# A nanobody against a clostridial DNA alkylation repair protein

The starting design is a 120-residue nanobody (VHH) modelled against a DNA alkylation repair protein from Clostridia.

Target sequence: MLKDSMQRTDLDRIKRLIINKSWWDSVDSLANIIGILCAKYPELVQNHILSWAESENIWLVRISVLFQLKYKENTDRELLKLIILKNTNNKEFFITKAFGWALREYSMTNKEWVKLFLESNTLQSLSVREASKYL

Starting design: QVQLQESGGGLVQAGGSLRLSCAASGSTSSIEVTGWYRQAPGKEREQVAGITIDGRALYADSVKGRFTISRDNDTVYLQMNSLKPEDTAVYYCAAYLENPSPPGSWKAYWGQGTQVTVSS

The binder's Val33, Thr52, Ile53, Asp54 and Leu58 cover an aromatic patch formed by the target's Trp24, Phe93 and Phe94. Framework residues Tyr37 and Gln47 hydrogen-bond to target Asp25. The binder's Glu32, Arg56 and Glu98 form salt bridges with the target's Lys97, Glu92 and Arg104, respectively.

Residues are numbered sequentially along each chain, without an antibody numbering scheme. All structures and changes in binding are computed, not measured. Each variant is made from and compared with the working design, the best one so far.

## 1. Glu32 to Asp

Glu32 to Asp, in CDR1, is predicted to strengthen the interaction. Aspartate keeps the contact with target Phe93 and the salt bridge with Lys97, but its shorter reach probably eases repulsion from the target's Glu130. Binder Trp106 also gains a hydrogen bond to target Asp28. Asp32 joins the working design.

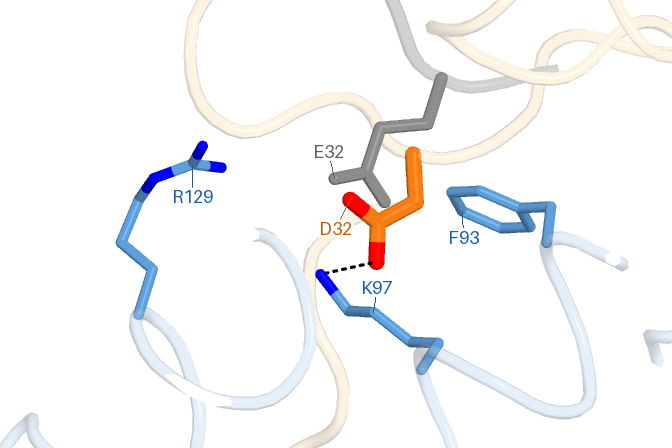
Glu32 to Asp beside target Phe93, Lys97 and Arg129, with the old side chain gray, the new one orange and target residues blue. These views use one predicted model apiece and draw its polar contacts as dashes; some don't hold up in repeat predictions, and the text doesn't count them.

## 2. Asn99 to Arg

The Asn99 to Arg variant is expected to bind more weakly than the working design. In CDR3, asparagine rests against target Trp101 and hydrogen-bonds through the backbone to Arg104. Arginine holds no lasting contact, perhaps because it is too long or is repelled by Arg104. Asn99 stays.

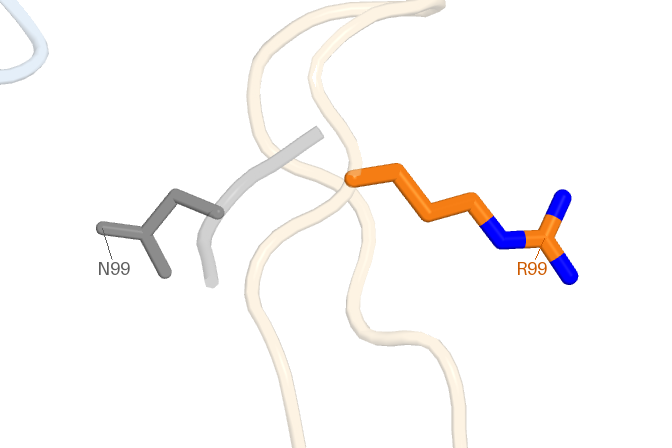
Asn99 to Arg, with the old binder overlaid on the new pose and no target residue near enough to draw.

## 3. Val33 to Ala

Val33 to Ala is predicted to be very unfavorable for binding. This CDR1 valine sits against the target's Trp24 and Phe94, and with alanine the binder cannot be placed reliably. Removing two methyl groups probably leaves a gap in the hydrophobic center of the interface. Val33 stays.

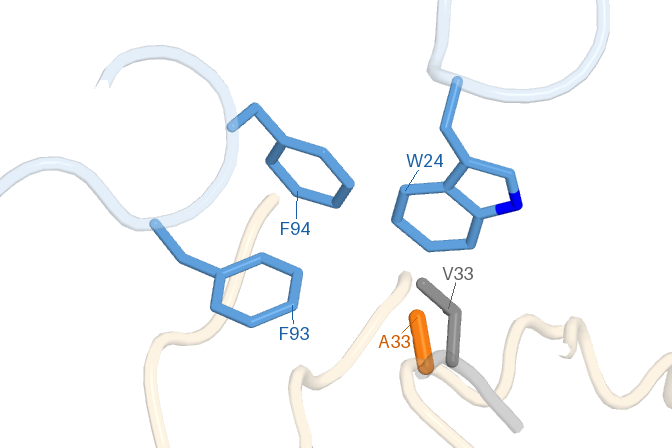
Val33 to Ala among target Trp24, Phe93 and Phe94.

## 4. Leu58 to Ser

Leu58 to Ser, in CDR2, weakens the modelled interaction. Leucine lies against target Phe94, whereas serine touches Trp23 instead. A small polar side chain is likely a poor cover for this aromatic surface, and Leu58 is retained.

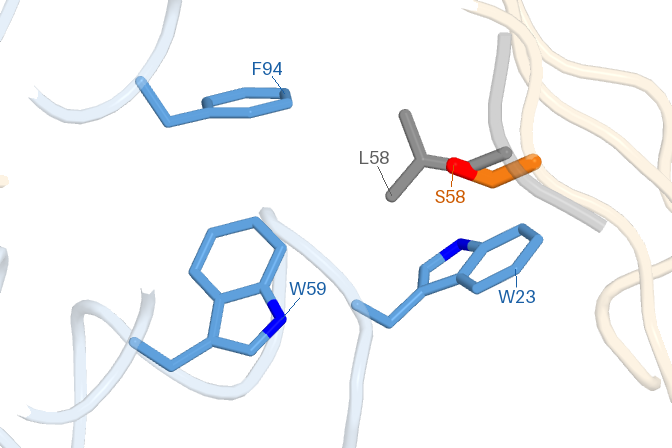
Leu58 to Ser near target Trp23, Trp59 and Phe94.

## 5. Asp32 to Gln

Weaker binding is predicted for the Asp32 to Gln variant. Neutral glutamine cannot form the salt bridge with target Lys97, and it only grazes that residue and Phe93. Together with variant 1, this suggests that the position suits a short, negatively charged side chain. Asp32 stays.

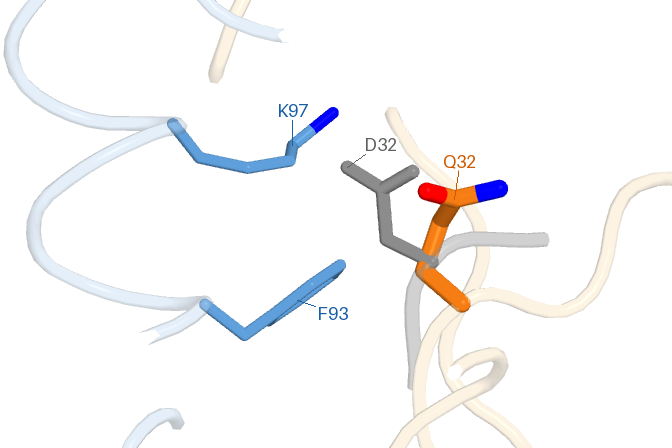
Asp32 to Gln beside target Phe93 and Lys97.

## 6. Asn99 to Lys

Asn99 to Lys is computed to be unfavorable for binding. Like arginine, lysine loses the contacts with target Trp101 and Arg104, and a new contact between binder Trp106 and target Trp24 does not compensate. Long, positive side chains appear ill suited here, so Asn99 remains.

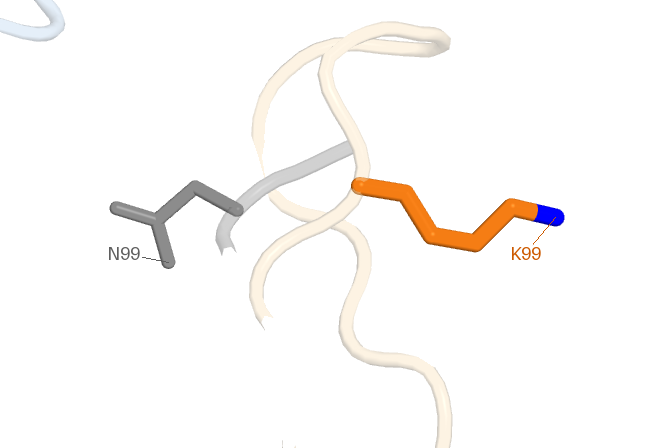
Asn99 to Lys, with the old binder superimposed on the new pose and no target residue within drawing range.

## 7. Asp54 to Gln and Trp106 to Lys

Together, Asp54 to Gln in CDR2 and Trp106 to Lys in CDR3 make the predicted interaction stronger. Position 54 keeps touching target Phe93. Position 106 gives up its hydrogen bond to target Asp28 and brings a positive charge near Arg62, while binder Tyr96 loses a hydrogen bond to target Asp25. These contacts do not explain the gain, and neither mutation can be credited alone. Both are carried forward.

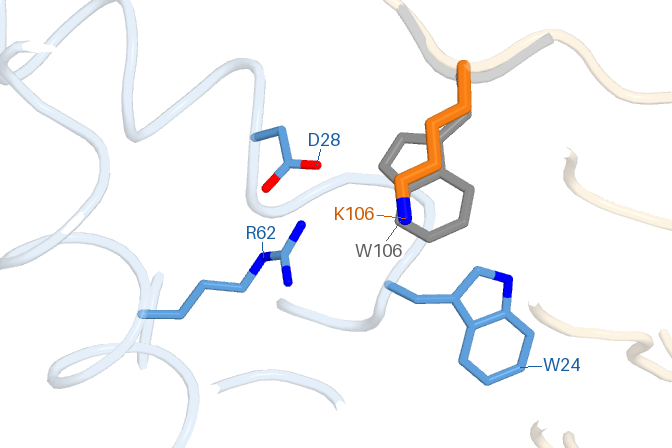
Trp106 to Lys near target Trp24, Asp28 and Arg62.

## 8. Ser101 to Arg and Pro102 to Val

The variant with Ser101 to Arg and Pro102 to Val, both in CDR3, is expected to bind more weakly. Serine's hydrogen bond to target Glu105 disappears, and arginine merely brushes Tyr134. Valine loses proline's marginal contact with Glu105. Binder Glu98 also loses a salt bridge with target Lys133, and Asn99 lets go of the target's Trp101 and Arg104, suggesting that the loop shifts. Neither mutation is kept.

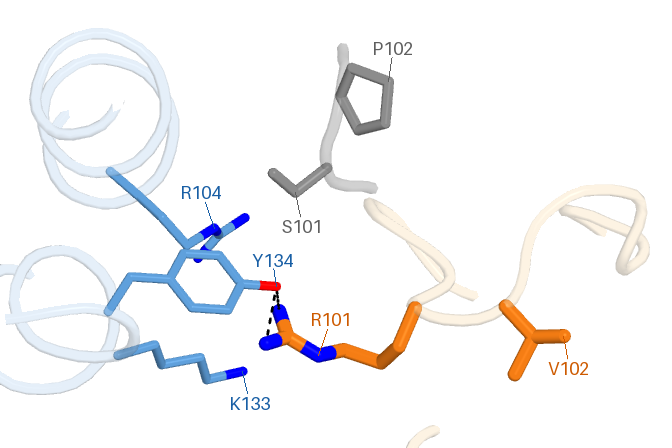
Ser101 to Arg and Pro102 to Val near target Arg104, Lys133 and Tyr134, with the old binder overlaid on the new pose.

## 9. Ser101 to Asp and Pro103 to Asn

Combining Ser101 to Asp with Pro103 to Asn is unfavorable for predicted binding. Aspartate loses the hydrogen bond to target Glu105, which may repel it. Asparagine trades proline's packing against target Leu69, Lys70 and Glu105 for a hydrogen bond to Lys70. Binder Asn99 and Pro100 also lose backbone hydrogen bonds to the target. Either mutation could be responsible, and both are dropped.

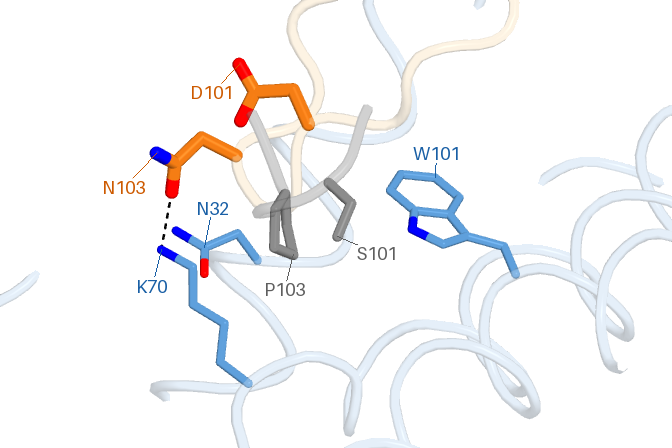
Pro103 to Asn and Ser101 to Asp with target Asn32, Lys70 and Trp101.

## 10. Pro100 to Ser

Pro100 to Ser makes the modelled interaction much weaker. Proline lies against target Trp101 and makes backbone hydrogen bonds with it and Arg104, while serine hardly reaches Trp101. Binder Tyr37 and Pro103 also lose contact with target Trp24 and Lys70, respectively. The rigid ring probably both supplies packing and shapes CDR3. Pro100 stays.

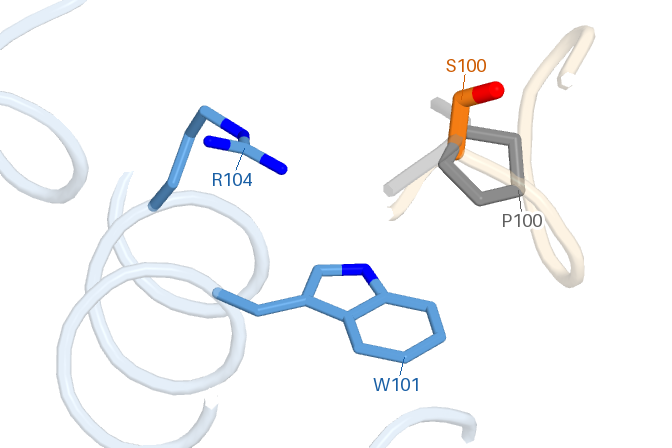
Pro100 to Ser beside target Trp101 and Arg104.

## 11. Lys106 to Arg

The Lys106 to Arg variant is predicted to bind more strongly than the working design. Both side chains place a positive charge near target Arg62, so the position's own contacts do not explain the gain. The benefit may be indirect, since binder Asn99 gains a hydrogen bond to Arg62. Arg106 is carried forward.

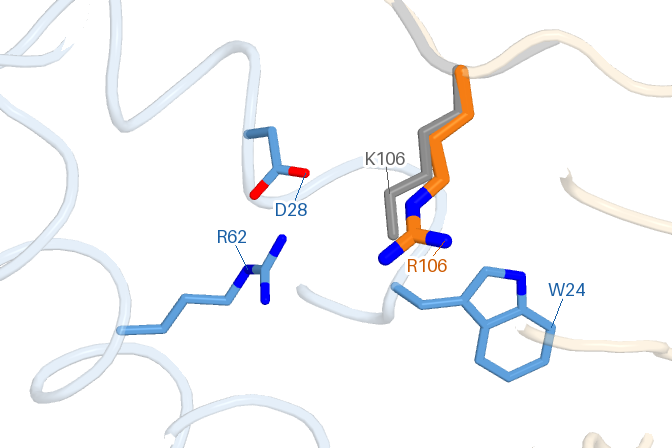
Lys106 to Arg near target Trp24, Asp28 and Arg62.

## 12. Ser101 to Asn

Ser101 to Asn is computed to be highly unfavorable for binding. Though still polar, asparagine loses the hydrogen bond to target Glu105. The salt bridge from binder Glu98 to target Lys133 goes too, as do backbone hydrogen bonds from Asn99 and Pro100. Serine's small hydroxyl side chain seems to let the whole loop seat properly, and it is retained.

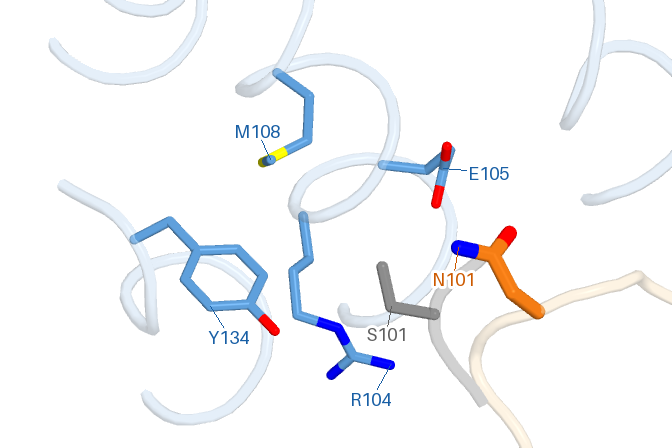
Ser101 to Asn among target Arg104, Glu105, Met108 and Tyr134.

## 13. Val33 to Ser and Pro103 to Gln

Val33 to Ser with Pro103 to Gln greatly weakens the predicted interaction. Valine contacts target Trp24 and Phe94, and proline contacts Leu69, Lys70 and Glu105. With both replaced, no dependable binding arrangement emerges. Variant 3 suggests that losing valine could suffice, but the effect of Gln103 is not isolated. Neither mutation is kept.

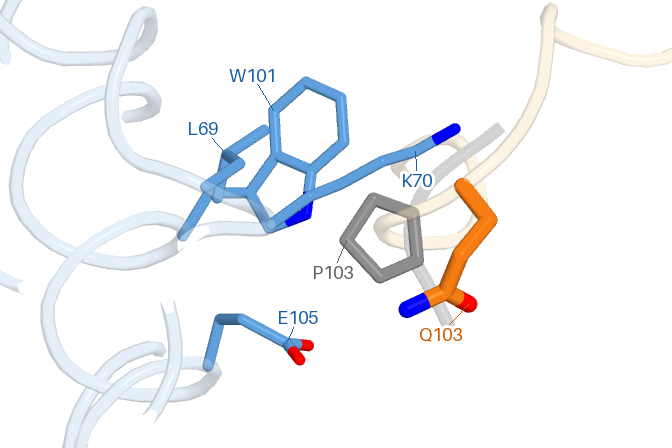
Pro103 to Gln near target Leu69, Lys70, Trp101 and Glu105.

## 14. Gly50 to Trp

Much weaker binding is expected of the Gly50 to Trp variant. This CDR2 glycine only skims target Trp23 and Trp24, while tryptophan presses against both. Binder Arg106 gains contact with Trp24 and a salt bridge with target Asp28, and Asn99 hydrogen-bonds to target Glu130. However, binder Tyr37 and Leu58 lose Trp24, so the bulky ring probably displaces better-fitting contacts. Gly50 stays.

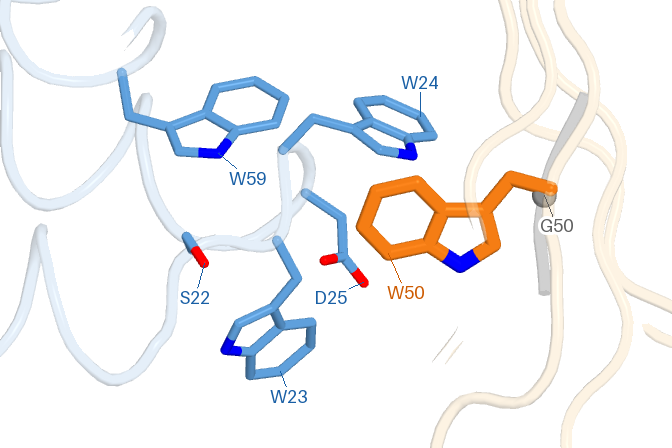
Gly50 to Trp beside target Trp23, Trp24, Asp25 and Trp59.

## 15. Glu98 to Asp

Glu98 to Asp, in CDR3, is about neutral for predicted binding. Aspartate keeps the salt bridge with target Lys133 and adds one with Lys97, but remains near the negative Glu130. Either acid seems to suit this mixed-charge surface, and the working design keeps Glu98.

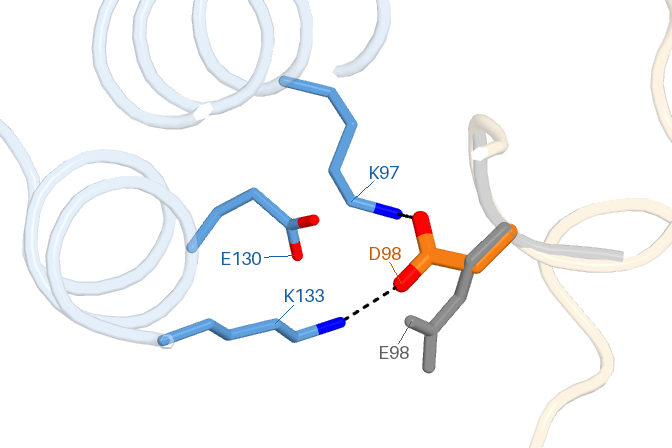
Glu98 to Asp among target Lys97, Glu130 and Lys133.

## 16. Gly50 to Glu and Ser101 to Arg

Gly50 to Glu with Ser101 to Arg makes the computed interaction far weaker, and the binder's placement becomes uncertain. Glutamate may crowd the target's Trp23 and Trp24, while arginine removes the hydroxyl that bonds to Glu105. Their effects cannot be separated, and both are discarded.

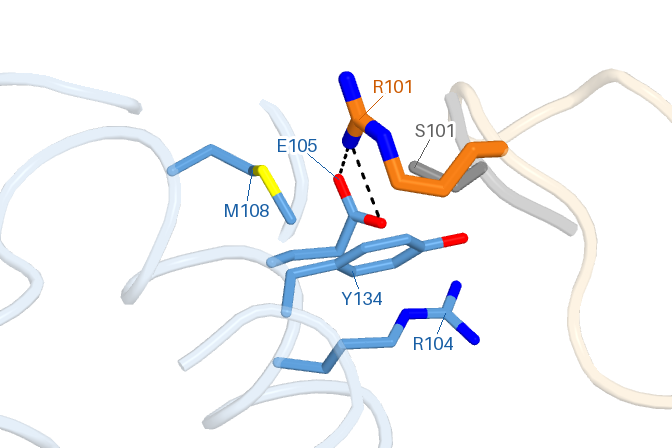
Ser101 to Arg near target Arg104, Glu105, Met108 and Tyr134.

## The final design

The best design overall is variant 11, which differs from the start by Glu32 to Asp, Asp54 to Gln and Trp106 to Arg. It is predicted to bind far more strongly than the starting design, with a confidently modelled interface.

Final sequence: QVQLQESGGGLVQAGGSLRLSCAASGSTSSIDVTGWYRQAPGKEREQVAGITIQGRALYADSVKGRFTISRDNDTVYLQMNSLKPEDTAVYYCAAYLENPSPPGSRKAYWGQGTQVTVSS

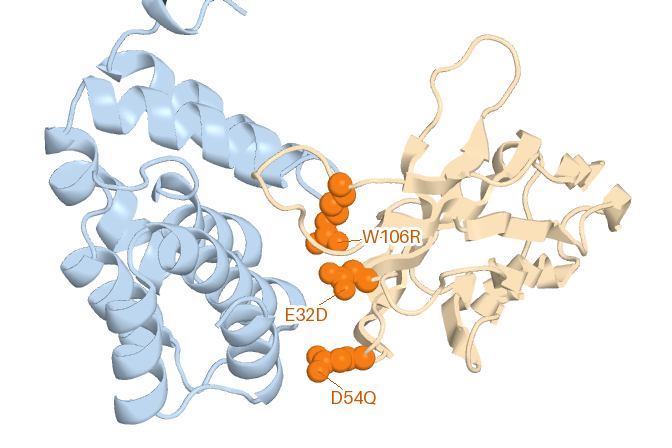
The final complex, with the target pale blue, the binder pale orange and side chains that differ from the start as orange spheres.

## What this target wants from a binder

The predictions favor hydrophobic cover for the target's Trp24 and Phe94, supplied by binder Val33 and Leu58, with glycine leaving room at position 50. They prefer aspartate at binder position 32, facing target Lys97, and accept either acid at 98, facing Lys133. Arginine outperforms lysine at 106, while the contribution of Gln54 remains unresolved.

In CDR3, the predictions favor Asn99 and Pro100 against the target's Trp101 and Arg104, and Ser101 bonded to target Glu105. Binder Pro103 also contacts the target, though it is never changed alone. They argue against smaller side chains at binder positions 33 and 58, bulk at 50, loss of charge at 32, long basic residues at 99, and replacing Pro100 or Ser101.